# Substitutions in a minibinder against a TrmB domain protein

The target is the transcription regulator TrmB N-terminal domain-containing protein from unclassified Candidatus Bathyarchaeota.

Target sequence: MSLGELQSLINAPELGADDLMRCTLGVKTAEVEAYCALSGLGKTTVQEVAERLDKSRPTTQRLLQSLVEKGLATREEELIGLGGYKFIYQAVPPDRLKASIKVMLDRWYSRMVEELEGLPKKIEEMGCPRRFSRSSGTSRSPRA

Starting binder sequence: SPIDEFINAFFFLALIMITLVLIEEGADSEEARRRARRARRRAARLRRRAQRARSEEEALRVLREGLRLWERLRRRIQQ

The predicted pose of the binder on its target:
Amino acid sequence: MSLGELQSLINAPELGADDLMRCTLGVKTAEVEAYCALSGLGKTTVQEVAERLDKSRPTTQRLLQSLVEKGLATREEELIGLGGYKFIYQAVPPDRLKASIKVMLDRWYSRMVEELEGLPKKIEEMGCPRRFSRSSGTSRSPRA
Amino acid sequence: SPIDEFINAFFFLALIMITLVLIEEGADSEEARRRARRARRRAARLRRRAQRARSEEEALRVLREGLRLWERLRRRIQQ
Repeated sequence: MSLGELQSLINAPELGADDLMRCTLGVKTAEVEAYCALSGLGKTTVQEVAERLDKSRPTTQRLLQSLVEKGLATREEELIGLGGYKFIYQAVPPDRLKASIKVMLDRWYSRMVEELEGLPKKIEEMGCPRRFSRSSGTSRSPRA
Repeated sequence: SPIDEFINAFFFLALIMITLVLIEEGADSEEARRRARRARRRAARLRRRAQRARSEEEALRVLREGLRLWERLRRRIQQ
């Protein structure tokens, strides 16, 4: 996530489920839209999703494949005669996604607690001036 | 600055937690939306205080206050 995206989210008047997915699951806006369309359609094909999204088949196929790779959708092959097949897609249920997000947040929380508790010592070890104008590290400037 | 980046990340995660609590309490609930807005305003005030801090000690004090908010949200999510 870029700094500009972080600033936008911090200043947004409201955050919703789509913002949560983008921030925690590493999905792009188009992928969130595809997940929501797929979730509403149930088990379906690339063609039906493409029609719902008003996007080309190739674009939609890339989005659905990305969802499968990120664990947000599942794909099954359905054989059609003469050696052909088609893919049937289904969104992972929102409750399973929520469980995954809770695990990720718990890990982030633990990480931030560790970083916060170590931060004063880390600042001292770097020799950086705090936010004061004290910065005359004269005896340490050259090579050791 | 590395401190400003940490402050932004810290309060970004708080915003994510507030959003998850809102969704679990029912985003259609006016009461839940009011609690979420209040929590967001509190987080924003704490973030600004940490960024305006004149020393790392002051910033860390503000961040520990924010950690208490985060712990309350985390407990609500885990229930």

All structures and binding outcomes here are computed predictions rather than measurements.

## Step 1: A50K

Binder A50, in helix 2, has no consistent contact with the target. With the starting design as the baseline, A50K sharply lowers predicted affinity, so the start remains the current lead.

The variant cannot be placed reliably on the target, and contacts do not explain the loss. A long, charged side chain here may disturb the binder's own helical packing.

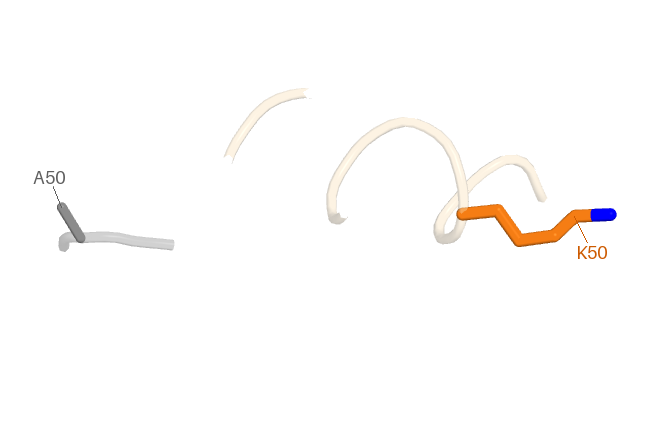
A50K laid onto the earlier pose, with the old side chain gray and the new one orange; target residues, blue in close-ups, are too distant to appear. Here and below, any dashes link polar atoms that lie close in one sampled model; the discussion ignores those that don't recur across predictions.

## Step 2: W70M

Binder W70, in helix 3, rests against target Y109. The binder is altered by W70M, and its modelled grip tightens greatly. This variant becomes the current lead.

M70 still meets Y109, while binder M17 loses target L105 and binder L67 loses target V113. These contacts do not account for the gain. Flexible methionine may fit beside Y109 more easily than a bulky, rigid indole.

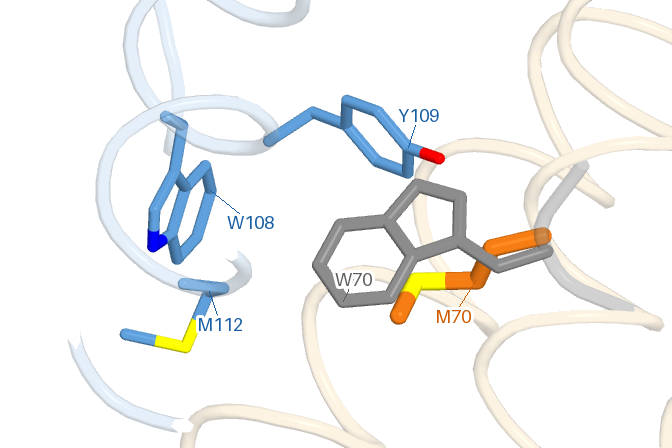
W70M with target W108, Y109 and M112.

## Step 3: R40F

Binder R40, in helix 2, lies against E14 in a target loop. Relative to the current lead, R40F seems to strongly disfavor complex formation in the prediction, and it is dropped.

No dependable binding arrangement emerges. Phenylalanine offers neither positive charge nor hydrogen-bond donors, which probably makes it a poor partner for this acidic spot.

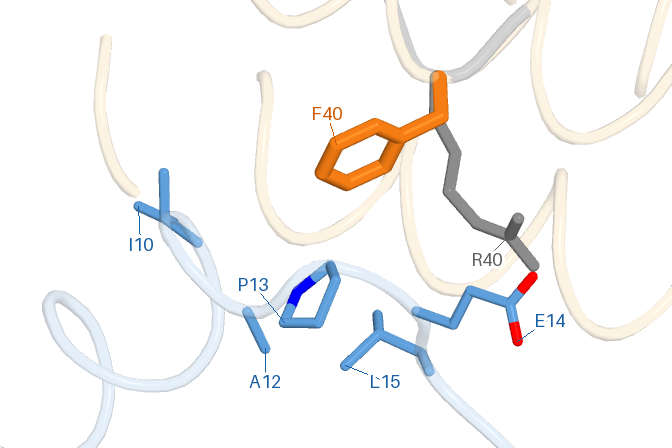
R40F laid onto the earlier pose, with target I10, A12, P13, E14 and L15.

## Step 4: E24Y

Binder E24, in helix 1, touches target K98 and forms a salt bridge with target K102. When the binder carries E24Y, its predicted affinity falls, so E24 stays.

Y24 only grazes K98, and the salt bridge is gone. Binder P2 and E56 gain target M126 and P120, respectively, while binder I16 and T19 lose target C23 and G16. Removing a negative charge beside two lysines is the likely cost.

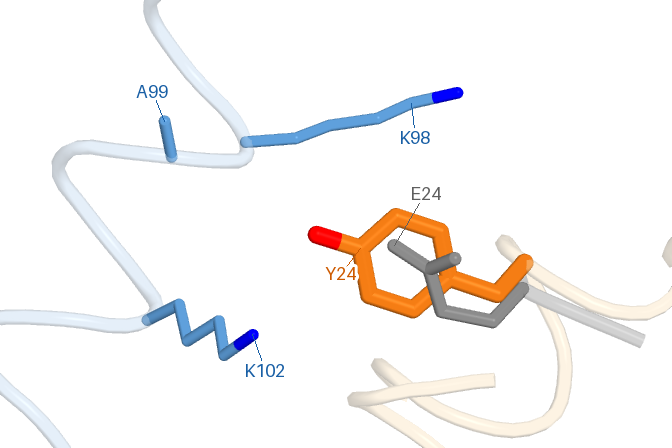
E24Y with target K98, A99 and K102.

## Step 5: F12L

Binder F12, in helix 1, sits among target M1, L6, L9, I10, C23 and W108. F12L registers as a gain in predicted affinity and joins W70M in the current lead.

L12 keeps M1, L6, L9 and W108. Binder N8 moves from target I10 to L6, binder E5 gains target L3, and binder I3 gains target M126, although binder L67 loses target L116. A smaller hydrophobic side chain may let helix 1 settle more comfortably.

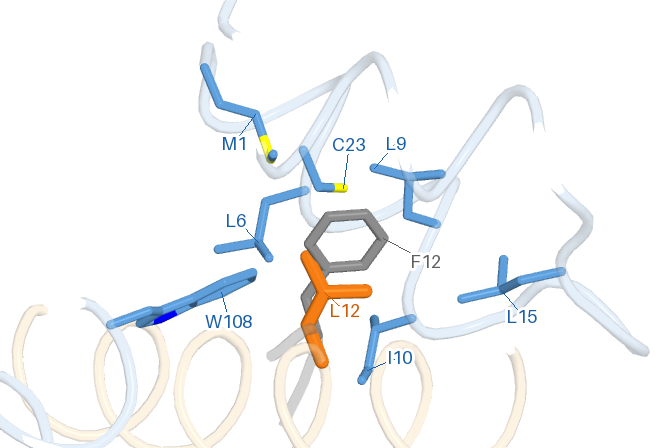
F12L with target M1, L6, L9, I10, C23 and W108.

## Step 6: I3Y

Binder I3, early in helix 1, contacts target I123 and M126. Following I3Y, predicted affinity is roughly maintained, and the current lead keeps I3.

Y3 retains I123 and exchanges M126 for target L119, plausibly an even trade of nonpolar contacts.

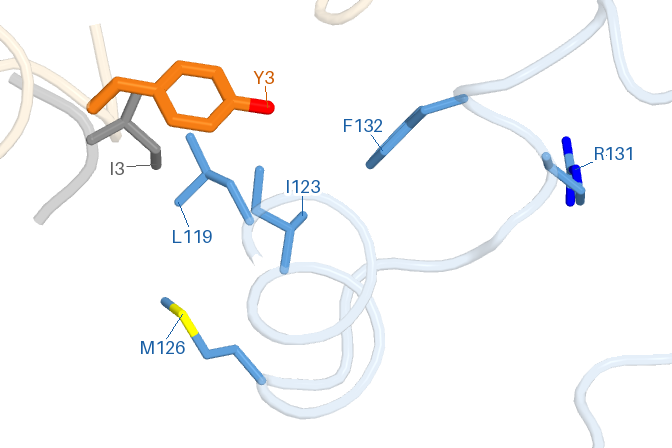
I3Y with target L119, I123, M126, R131 and F132.

## Step 7: I16L

Binder I16, in helix 1, touches target L15, D19, L20, C23 and L105. Against the current lead, I16L raises predicted affinity and is carried forward with F12L and W70M.

L16 gives up D19 and reaches target W108. Binder T19 gains a hydrogen bond to the backbone of target L15, binder L13 trades target M112 for L105, and binder L20 gains target K98. Binder I3 and E56 lose target M126 and P120, respectively. Leucine branches farther from the backbone than isoleucine, which may suit both the helix and this largely hydrophobic pocket.

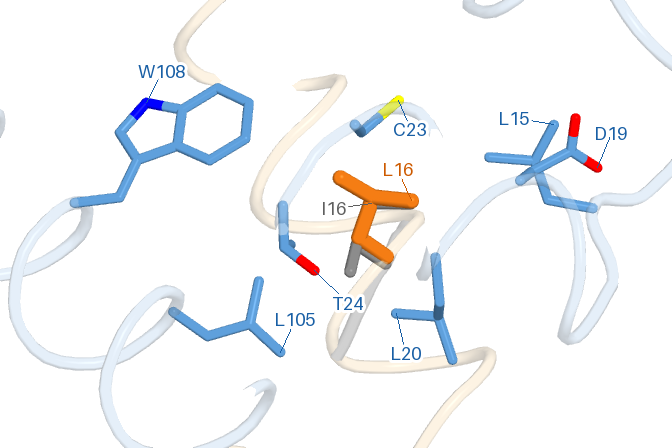
I16L with target L15, D19, L20, C23, L105 and W108.

## Step 8: E56R

Binder E56, in helix 3, only brushes target I123. E56R reverses its charge and leaves the modelled grip about as it was. The substitution is not kept.

R56 lies more fully against I123, but this nonpolar neighbor presumably has little preference between the charges.

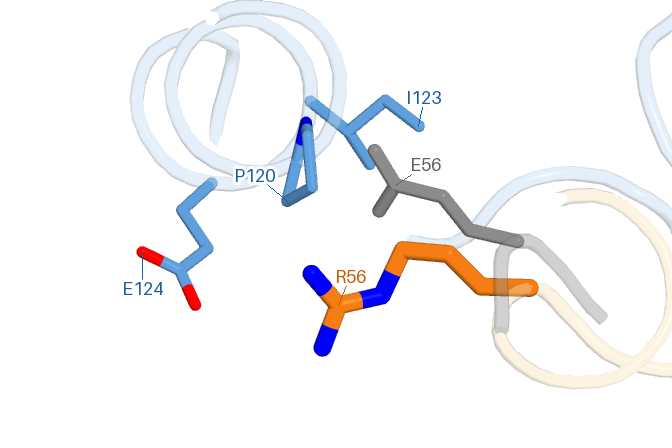
E56R with target P120, I123 and E124, the old binder laid onto the new pose.

## Step 9: I77Q

Binder I77, late in helix 3, leans on target K102 and shares a backbone hydrogen bond with it. Relative to the current lead, I77Q seems to leave predicted complex formation unaffected, and I77 stays.

Q77 makes only marginal contact with K102, while binder E56 regains target P120. The interactions at this helix end may contribute little.

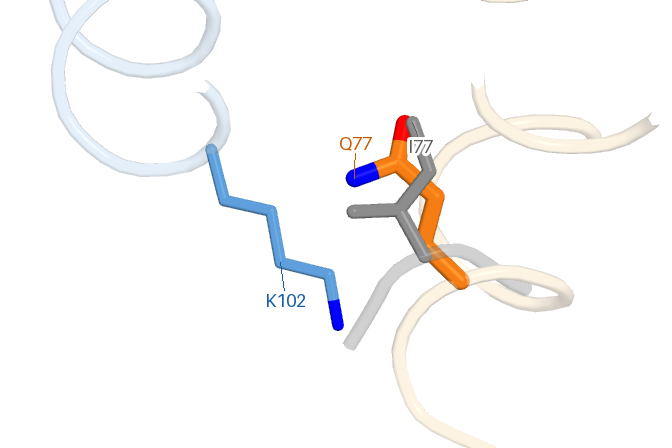
I77Q with target K102.

## Step 10: L20Y

Binder L20, in helix 1, contacts target L20, K98, K102 and L105. Should the binder carry L20Y, its affinity is expected to hold steady, so the current lead is unchanged.

Y20 keeps those partners, adds target I101 and hydrogen-bonds to the K98 backbone. However, binder L13 and L16 both lose target L105, and binder T19 loses packing against target L15. The larger ring's gains may be offset by its neighbors' losses.

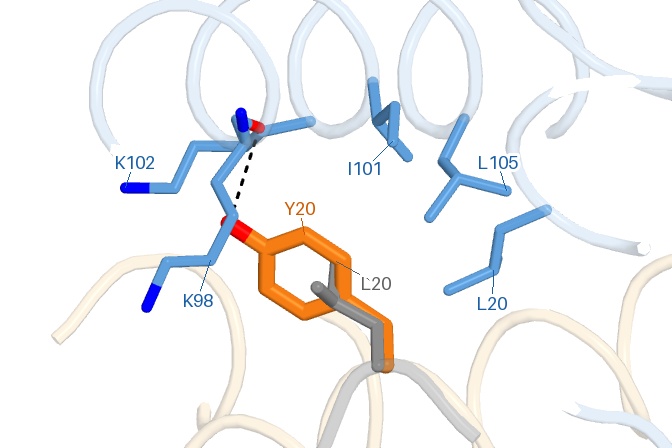
Binder L20Y with target L20, K98, I101, K102 and L105.

## Step 11: R74W

Binder R74, in helix 3, forms a salt bridge with target D106 and touches target Y109. Predicted affinity comes back flat for R74W, which is set aside.

W74 lies against target K102, L105 and D106. Its broad ring may compensate for the missing charge pair.

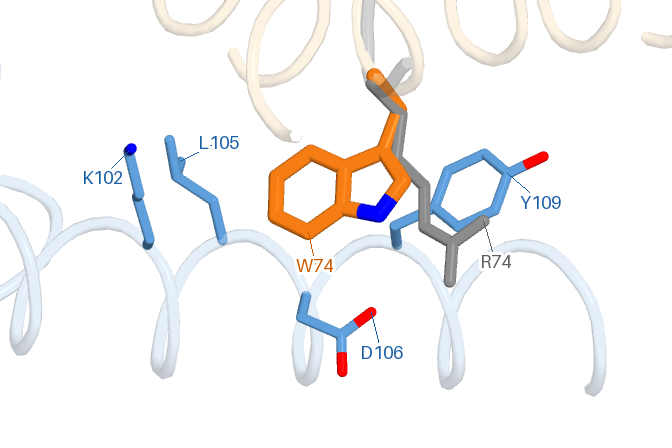
R74W with target K102, L105, D106 and Y109.

## Step 12: L16P

Binder L16 nestles among target L15, L20, C23, L105 and W108. Following L16P, predicted affinity decreases steeply from that of the current lead, and leucine stays.

The binder shifts, leaving P16 against target C23, T24 and L105. Binder P2, I3 and F6 gain contacts, but binder E5 loses target L3, binder L12 loses target L9, and binder T19 loses its hydrogen bond to target L15. Proline lacks a backbone amide hydrogen and probably distorts helix 1, besides filling less of the pocket.

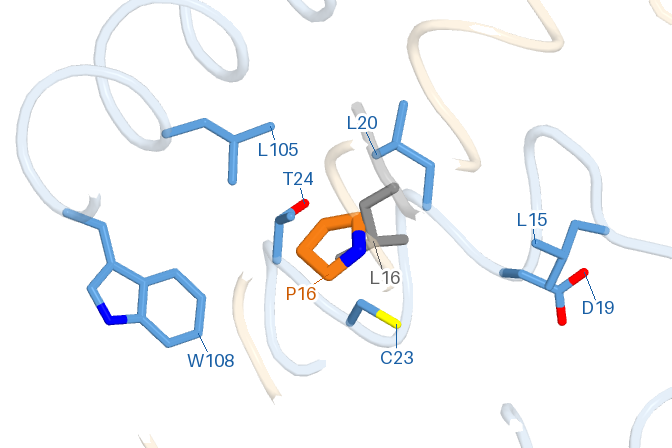
L16P with target L15, L20, C23, T24, L105 and W108.

## Step 13: L60E

Binder L60, in helix 3, covers target L116, L119 and P120. L60E keeps predicted affinity near the current lead's baseline and is not adopted.

E60 merely skims L116 and P120. Tolerance of both a charge and reduced packing suggests that this position is peripheral.

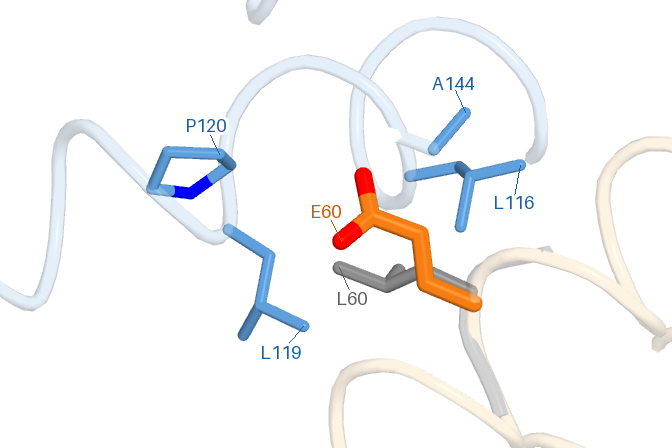
L60E with target L116, L119 and P120.

## Step 14: A9Y

Binder A9, in helix 1, has faint contact with target L6, W108 and M112. The binder is altered by A9Y, and its modelled grip remains much the same. A9 is retained.

Y9 rests on L6 and hydrogen-bonds to the backbone of target M1. A bond to a potentially mobile chain end may be worth little.

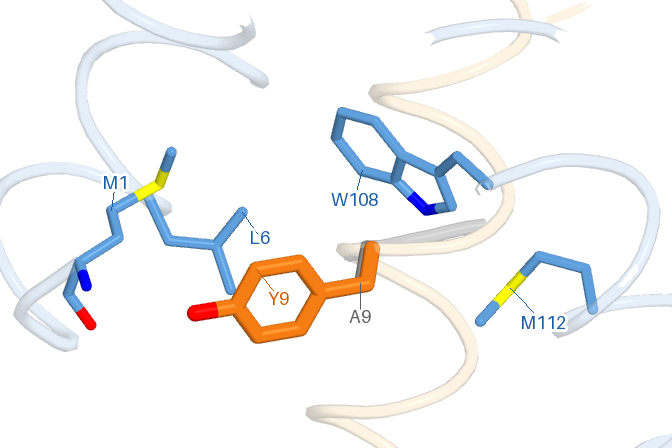
A9Y with target M1, L6, W108 and M112.

## Step 15: E56Y

Binder E56 is just within reach of target I123. Compared with the current lead, E56Y appears to make little difference to predicted complex formation and is not carried forward.

Y56 lies against target P120 and I123. With acidic, basic and aromatic residues faring alike, this site probably adds little to the interface.

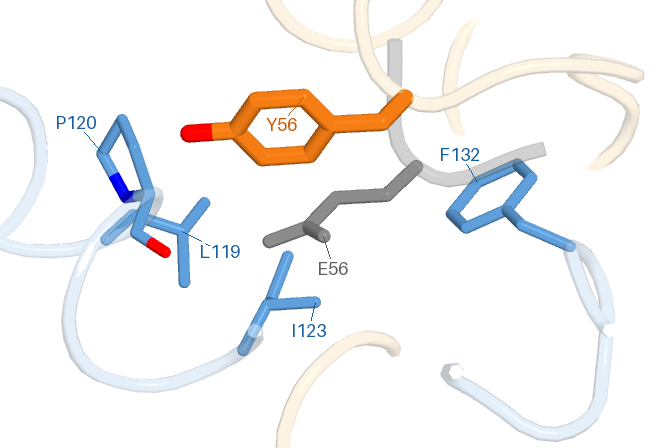
E56Y with target L119, P120, I123 and F132.

## Step 16: R64V

Binder R64, in helix 3, grazes target L116. With R64V in place, affinity is expected to hold about level, and the current lead stands.

V64 has no lasting target contact, while binder L20 loses target K98 and binder L60 loses target P120. The arginine's light touch appears dispensable.

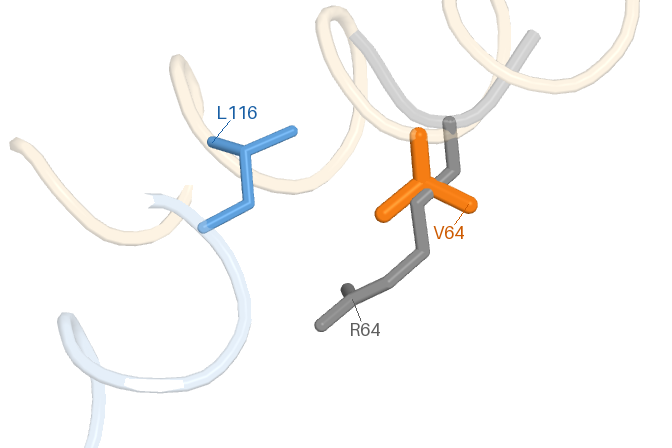
R64V with target L116.

## Step 17: I3M

In the current lead, binder I3 only skims target L119. Predicted affinity following I3M is essentially maintained, and I3 stays.

M3 touches L119 just as lightly. Together with I3Y, this suggests a permissive position at the interface edge.

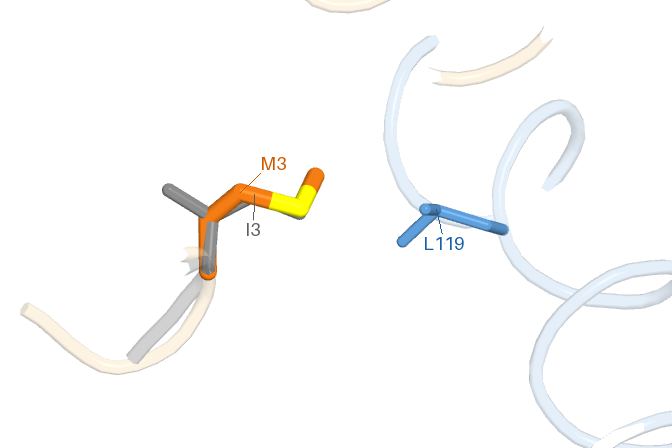
I3M with target L119.

## The design with F12L, I16L and W70M

The best design overall is the lead from step 7, which ranks far above the start in predicted binding and has a confidently modelled interface.

Final binder sequence: SPIDEFINAFFLLALLMITLVLIEEGADSEEARRRARRARRRAARLRRRAQRARSEEEALRVLREGLRLMERLRRRIQQ

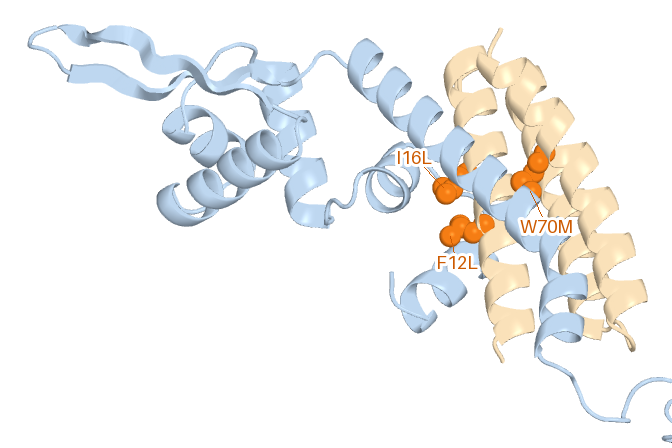
The whole final complex, with the target pale blue, the binder pale orange and the side chains changed by F12L, I16L and W70M as orange spheres.

## What the predictions favor against this target

The predictions favor a hydrophobic face on binder helix 1, where fit seems to matter more than bulk. Leucine is preferred over phenylalanine at position 12, facing target M1, L6, L9 and W108. It is also preferred over isoleucine at position 16, facing target L15, L20, C23, L105 and W108. On helix 3, methionine is strongly preferred over tryptophan at position 70, beside target Y109. Binder F6, F10, L13, L63 and L67 extend the nonpolar surface, and binder T19 and E71 add hydrogen bonds, though none of these is varied here.

Around this core, the predictions favor glutamate at binder position 24, paired with target K102, and arginine at position 40, paired with target E14. The salt bridge from binder R74 appears replaceable by tryptophan packing. Binder positions 3, 9, 20, 56, 60, 64 and 77 tolerate the substitutions tried, with no clear predicted benefit even where contacts are added.

The binder changes to avoid, on these predictions, are proline at position 16, lysine in place of the small A50, and aromatic replacements for the charged E24 and R40.